# Designing a minibinder against a Nitrospirota diguanylate cyclase

The surface this binder covers runs from the target's N-terminal tail, along a helix with both hydrophobic and charged side chains, to a neighbouring loop. The target is a diguanylate cyclase from a Nitrospirota bacterium, possibly just one domain of it, and the binder is a helical protein of 64 residues. Every structure here, and every gain, loss or tie in binding, is a computational estimate and not a measurement.

Target sequence: MFDIQTKVLKRDVFEYLLDLEIKRAMRYQYFFSLLIIEPDLQVDVHNEADIIKAIAEIISDEVRATDTIGRMGKNNFYVMLPHSETSCTITVAERIRNRVESYTFSKSNGVTKKTISIGAACFPTHSNELKNLVNNATEMMNKAKETGGNRVCLPY

Starting binder: MSDKYLNLDIYKGKSREELIEILLKALKQNPETFLKAMEMAQKTEEFDDAYDDLKIAINKEAKQ

In silico complex, binder last:
Amino acid sequence: MFDIQTKVLKRDVFEYLLDLEIKRAMRYQYFFSLLIIEPDLQVDVHNEADIIKAIAEIISDEVRATDTIGRMGKNNFYVMLPHSETSCTITVAERIRNRVESYTFSKSNGVTKKTISIGAACFPTHSNELKNLVNNATEMMNKAKETGGNRVCLPY
Amino acid sequence: MSDKYLNLDIYKGKSREELIEILLKALKQNPETFLKAMEMAQKTEEFDDAYDDLKIAINKEAKQ
């Protein structure tokens, strides 16, 4: 049910809750946002487990008790922010990004600095369908990486 | 498989706290059981008021 390394939700549980959330948002007429978060790895290192764990802890510390975090890939996190419109979403995403940028990651023989790229999309502002919402957030995360990393991108 | 979670009656008439306990027990067994229980519980009127508290409880379970 939880990812052993990061203690956030596994993919299948997170995907179920995400599908339920958009259905509830349509029914009860509220905003929600999806963040997709990836580290800006300078190299593809397999021994960066402590970095991924620290990023997960930072995300967990910056979200509310009703927010949901899932690990959707090795270096990929989704965050669901119910009752969050675009302005709130930017504030939360930038807080996460700033915390990661400021964090001093420990390694066996020293310290290192890492950054993340965040793409976000807001229901219903950017899309009223789950597939499109995920695609929009993914495109924005890729745009964040392509434009230099260490940034938050949302659709217009 | 635990067929009890497919019985709609275990969810009807429950308090918010009782529903959350049932769903957390299903989650602790395995993800498949949890998803089955969620599918049934969301058919009840009682679930709508419990959902936010369920998310809080799930997040607390992750941190223990």

Each mutant is made from, and compared with, the baseline, meaning the best design so far. All mutations are in the binder.

## The target helix, from Val13 to Tyr28

Q: True or false: mutating phenylalanine 34 to asparagine and aspartate 48 to histidine is predicted to cost the binder some of its binding.

A: True, and the predicted loss is large. In the baseline, Phe34 on binder helix 2 rests against target Val13. Asp48 on helix 3 forms a salt bridge and a backbone hydrogen bond with target Arg24, and hydrogen-bonds to Tyr28. The mutant cannot be placed reliably on the target, so its contacts are unknown. Losing either the hydrophobic ring or the negative charge could be responsible.

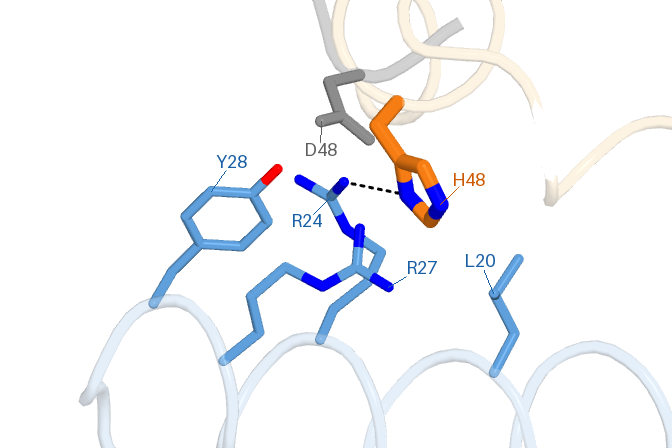
Aspartate 48 to histidine near target Leu20, Arg24, Arg27 and Tyr28, with the old side chain gray, the new one orange and the target's residues blue. These views use one predicted model apiece and draw its polar contacts as dashes; a bond that most other predictions lack is treated as absent in the text.

Q: My colleague expects that changing lysine 55 to leucine makes the binder bind more poorly than the baseline. Do the predictions agree?

A: No, predicted binding is comparable. Lys55 on helix 3 forms a salt bridge with target Glu21, whereas leucine packs against target Leu17. In this setting the new hydrophobic contact may make up for the lost charge pair. The baseline keeps lysine.

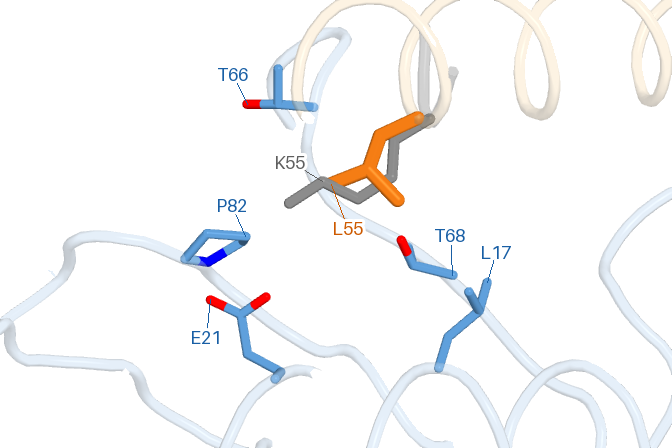
Lysine 55 to leucine, with target Leu17, Glu21, Thr66, Thr68 and Pro82.

Q: Is tyrosine 51 to tryptophan predicted to strengthen or weaken binding?

A: It is predicted to strengthen it. Tyr51 on helix 3 lies against target Leu20 and Arg24 and hydrogen-bonds to Glu21. Tryptophan keeps these interactions and also packs against Leu17 and Glu21, while binder Asp52 gains contact with target Thr66. The larger indole ring probably buries more of the target helix while still offering a hydrogen-bond donor. Trp51 is carried into the new baseline.

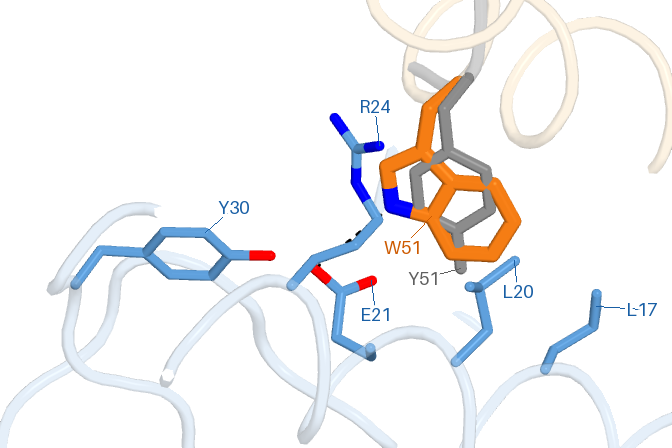
Tyrosine 51 to tryptophan, with target Leu17, Leu20, Glu21, Arg24 and Tyr30.

## The target's N-terminal tail and Glu21

Q: If leucine 27 were changed to tryptophan and isoleucine 58 to glutamate, would you expect a stronger or weaker binder?

A: Much weaker, by prediction. Leu27 on binder helix 1 touches target Met1 and Phe2, and Ile58 on helix 3 also meets Phe2. No dependable bound structure emerges for the mutant. Tryptophan may crowd the tail, or glutamate may bury a charge against it, but their effects cannot be separated. Both are discarded.

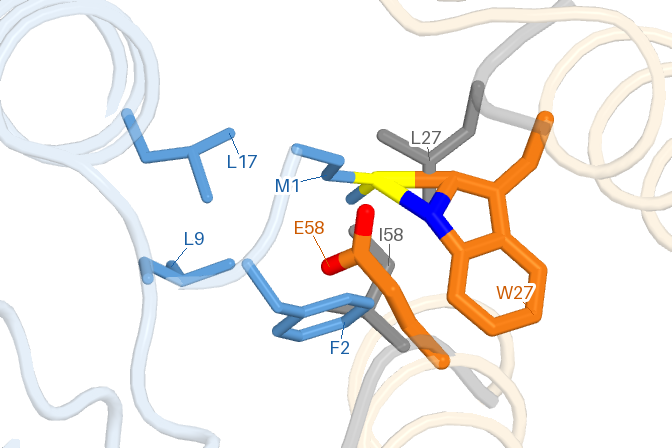
Leucine 27 to tryptophan and isoleucine 58 to glutamate, with target Met1, Phe2, Leu9 and Leu17.

Q: True or false: with Trp51 in place, lysine 55 to leucine costs some predicted binding.

A: True, modelled binding falls. The salt bridge to target Glu21 goes, and leucine now only grazes Leu17 and the residues around it. Binder Ile58 gains contact with target Leu9, but Asp52 loses Thr66. Perhaps Trp51 already covers Leu17, leaving leucine little to offer in exchange for the charge pair. A mutation that ties in one background can lose in another, and Lys55 stays.

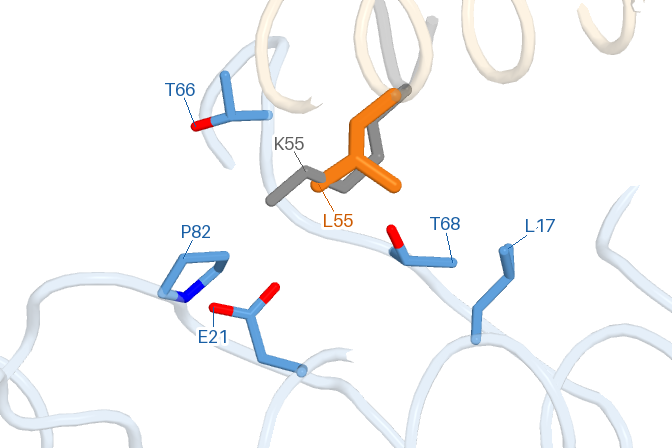
Lysine 55 to leucine, with target Leu17, Glu21, Thr66, Thr68 and Pro82.

## Binder helix 2 over target Val13 and Tyr16

Q: A colleague thinks that methionine 38 to valine with glutamine 42 to phenylalanine would bind more poorly than the baseline. What is your opinion?

A: The prediction agrees with your colleague. Valine still touches target Tyr16, as methionine does. Phenylalanine keeps glutamine's contact with target Leu20 and reaches Arg24, but gives up the hydrogen bond to Tyr16. Binder Glu39 also lets go of Tyr16, and Phe47 of Leu20, although Leu35 gains target Val13. A looser hold on the target helix may explain the decline, with neither mutation singled out. The baseline stands.

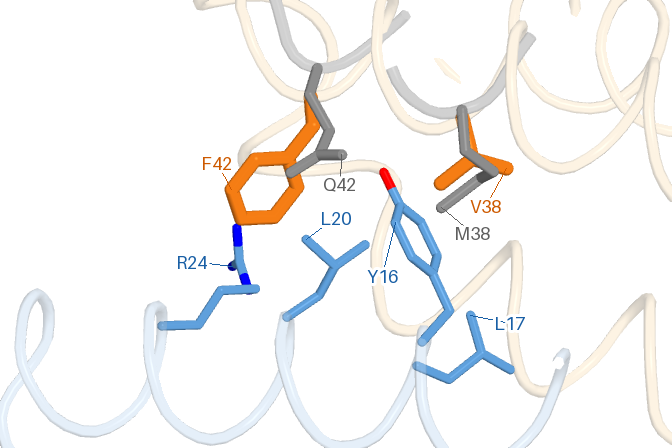
Glutamine 42 to phenylalanine and methionine 38 to valine, with target Tyr16, Leu17, Leu20 and Arg24.

Q: Does the model predict that phenylalanine 34 to leucine strengthens or weakens binding?

A: It predicts a sharp weakening. Phenylalanine packs against target Val13, while leucine finds no lasting contact with the target. Further along helix 2, binder Glu39 and Gln42 both lose their hydrogen bonds to target Tyr16. This single mutation suggests that being hydrophobic is not enough here, and that the ring's reach and shape help seat the helix. Phe34 is kept.

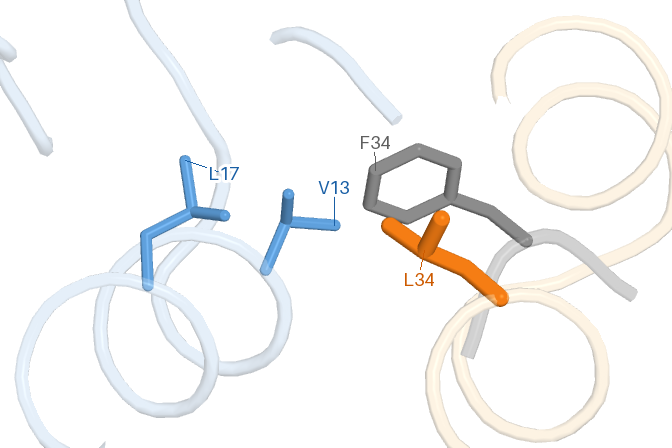
Phenylalanine 34 to leucine, with target Val13 and Leu17.

## Binder helix 3 along the target's loops

Q: If isoleucine 56 became valine, would you call the predicted binder stronger or weaker?

A: Neither, as it is predicted to be comparable. Both side chains pack against Ala65 and Thr66 in the target loop, so isoleucine's extra carbon seems to add little. The baseline retains Ile56.

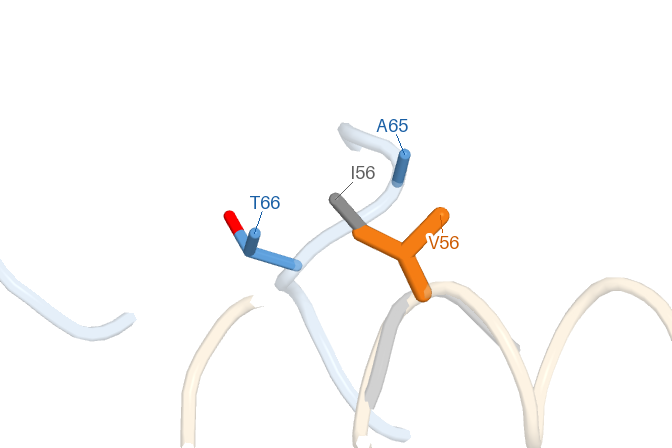
Isoleucine 56 to valine, with target Ala65 and Thr66.

Q: True or false: alanine 62 to aspartate is expected to sacrifice some binding.

A: True, predicted binding drops. Ala62, near the end of helix 3, sits against target Phe2. Aspartate keeps that contact and also touches Lys7, though without a salt bridge, and binder Gln42 loses its hydrogen bond to target Tyr16. An unpaired carboxylate beside an aromatic ring may be a poor substitute for a methyl group. Alanine stays.

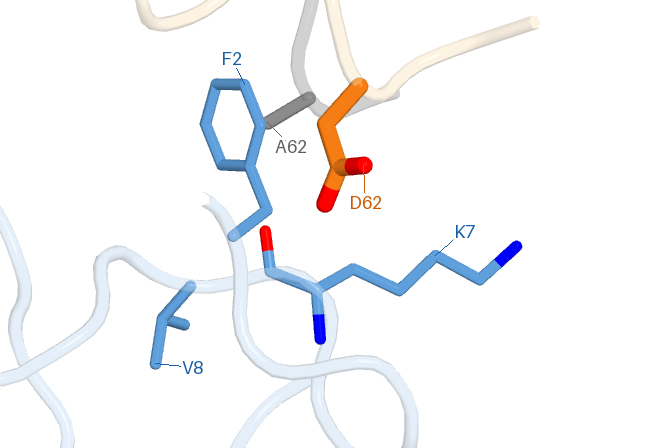
Alanine 62 to aspartate, with target Phe2, Lys7 and Val8.

Q: Is my colleague right to expect poorer binding from aspartate 52 to tyrosine?

A: Yes, the mutant is predicted to be weaker. Aspartate touches target Thr66, while tyrosine also reaches Pro82 and His83 and hydrogen-bonds to the latter. Binder Lys55 gains a hydrogen bond to the backbone of target Thr66, and Glu39 stops packing against target Tyr16. These changes are mostly gains and do not readily explain the result. Asp52 is retained.

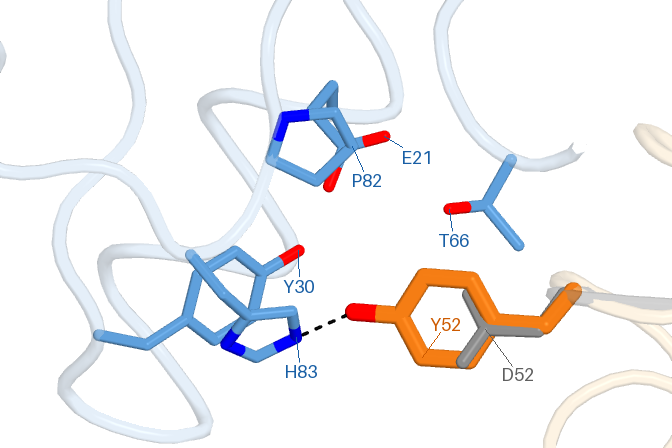
Aspartate 52 to tyrosine, with target Glu21, Tyr30, Thr66, Pro82 and His83.

## Across the binder's helices

Q: Are phenylalanine 34 to isoleucine and lysine 55 to arginine together predicted to strengthen or weaken binding?

A: They are predicted to weaken it greatly. The baseline has Phe34 on target Val13 and Lys55 paired with target Glu21, but the mutant's placement is too uncertain to show what replaces them. Arginine preserves the charge, and leucine at 34 is very costly alone, so the missing ring is the likelier cause. Arginine is not tested by itself, however, and neither mutation is kept.

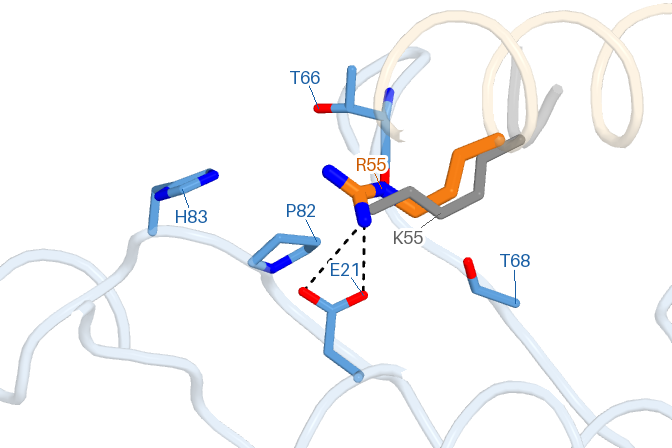
Lysine 55 to arginine, with target Glu21, Thr66, Thr68, Pro82 and His83.

Q: With leucine 27 to methionine and glutamine 42 to arginine, would you expect a stronger or weaker binder?

A: Stronger, according to the model. Methionine keeps leucine's contacts with target Met1 and Phe2. Arginine still packs against target Leu20, but drops glutamine's hydrogen bond to Tyr16 and brings a positive charge close to Lys23. Binder Glu39 gains a backbone hydrogen bond with target Tyr16. Flexible side chains may let the helices settle better, but the contacts do not clearly account for the gain, and neither mutation earns the credit alone. Both join the baseline.

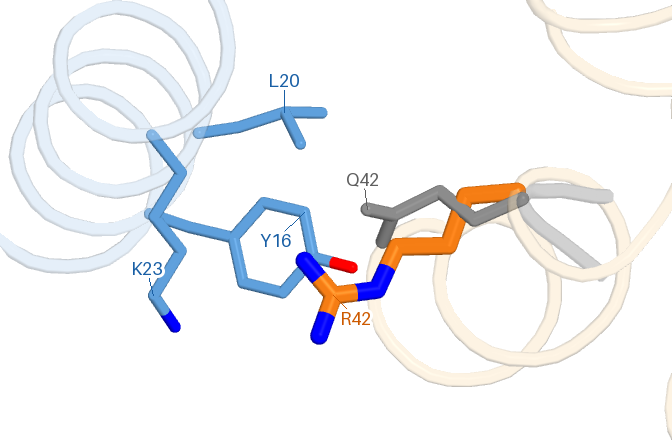
Glutamine 42 to arginine, with target Tyr16, Leu20 and Lys23.

Q: True or false: leucine 35 to alanine with asparagine 59 to serine would lower predicted binding.

A: True, and the computed drop is steep. Alanine still touches target Tyr16, as leucine does. Asn59 hydrogen-bonds to the backbone of target Ala65 and Asp67, whereas the shorter serine only brushes Ala65. Binder Phe34 gains target Tyr16 and Leu17, but it and Pro31 lose Met1, and Glu39 loses its backbone hydrogen bond. Both a released loop and a shifted helix 2 could contribute. The baseline is unchanged.

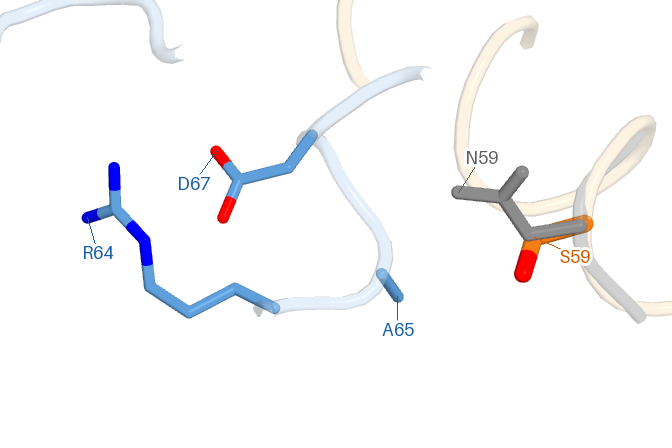
Asparagine 59 to serine, with target Arg64, Ala65 and Asp67.

Q: My colleague suspects that isoleucine 56 to valine binds more poorly now that the baseline has Met27 and Arg42. Is that the prediction?

A: No, modelled binding is again comparable. Isoleucine touches target Ala65 and Thr66, and valine this time meets only Ala65, suggesting that this position's contact with Thr66 matters little. Ile56 remains.

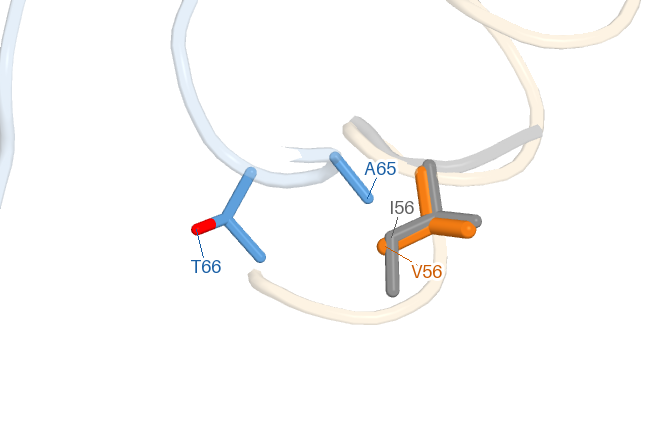
Isoleucine 56 to valine, with target Ala65 and Thr66.

Q: Is methionine 27 to glutamine with arginine 42 to tyrosine predicted to strengthen or weaken binding?

A: It is predicted to weaken it markedly. The polar glutamine keeps target Met1 but loses Phe2. Tyrosine stays on target Leu20 and removes the like charge near Lys23. Elsewhere, binder Pro31 leaves target Met1, Glu39 loses its backbone hydrogen bond, and Phe47 leaves Leu20. That last loss also accompanies phenylalanine at 42, hinting that a ring there displaces Phe47, though both cases include a second mutation. Met27 and Arg42 stay.

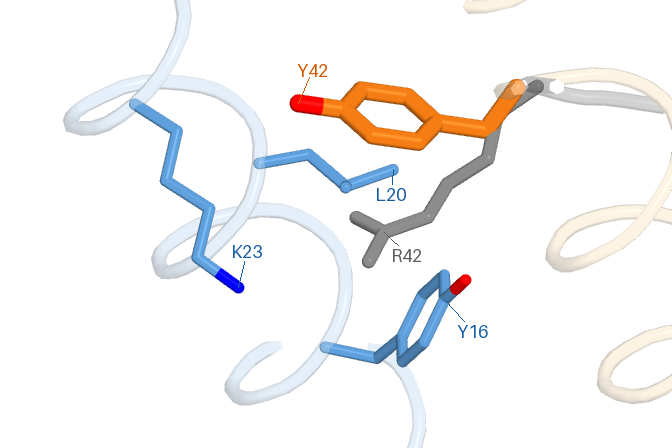
Arginine 42 to tyrosine, with target Tyr16, Leu20 and Lys23.

Q: If aspartate 48 became tyrosine and isoleucine 56 became serine, would you call the modelled binder stronger or weaker?

A: Weaker, in the prediction. Tyrosine keeps the backbone hydrogen bond with target Arg24 and the packing against Tyr28, but loses aspartate's salt bridge and its hydrogen bond to Tyr28. Serine touches Ala65 without Thr66, and binder Glu39 loses its backbone hydrogen bond. Since valine gives up Thr66 harmlessly, the missing charge at 48 is a plausible cause, though serine's polarity may also count. Neither mutation is adopted.

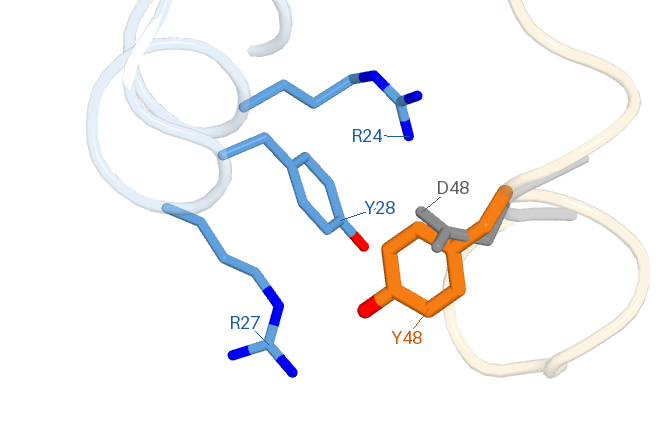
Aspartate 48 to tyrosine, with target Arg24, Arg27 and Tyr28.

## The whole interface

The best design combines tyrosine 51 to tryptophan, leucine 27 to methionine and glutamine 42 to arginine. Its interface is modelled with confidence, and its predicted binding is far better than the starting binder's.

Final binder: MSDKYLNLDIYKGKSREELIEILLKAMKQNPETFLKAMEMARKTEEFDDAWDDLKIAINKEAKQ

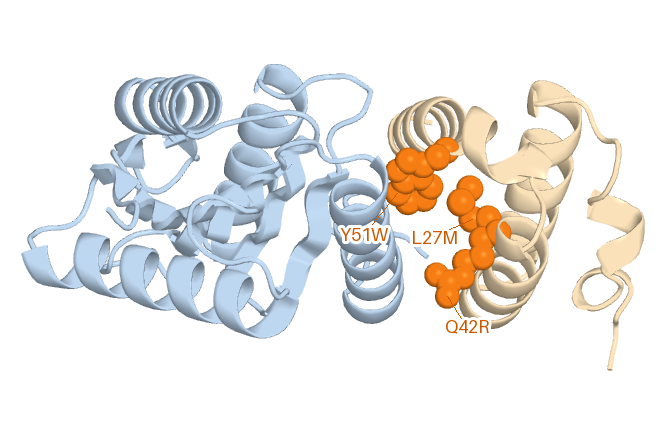
The whole final complex, with the target pale blue, the binder pale orange and the side chains that differ from the start as orange spheres.

Along the target helix, the predictions most clearly favor phenylalanine at binder position 34, over Val13, and tryptophan at 51, spanning Leu17 to Arg24 and hydrogen-bonding to Glu21. With Trp51 present, they prefer Lys55, paired with target Glu21, to leucine. Binder Leu35, Met38 and Glu39 hold target Tyr16, and Phe47 covers Leu20.

At the target's tail, they favor nonpolar side chains at binder positions 27, 58 and 62, with Met27 supported only jointly with Arg42. At the target loop, isoleucine or valine serves at binder position 56. They also appear to favor an acid at 48 for target Arg24 and asparagine at 59 for the loop backbone, although that evidence comes from double mutants.

The predictions argue against removing the ring at 34, placing aspartate at 62 or enlarging 52 to tyrosine. Less certainly, they disfavor aromatics at 42, tryptophan or glutamine at 27, and glutamate at 58. New contacts alone do not ensure better predicted binding, and many weaker mutants loosen the binder's hold on target Tyr16, even from a distance.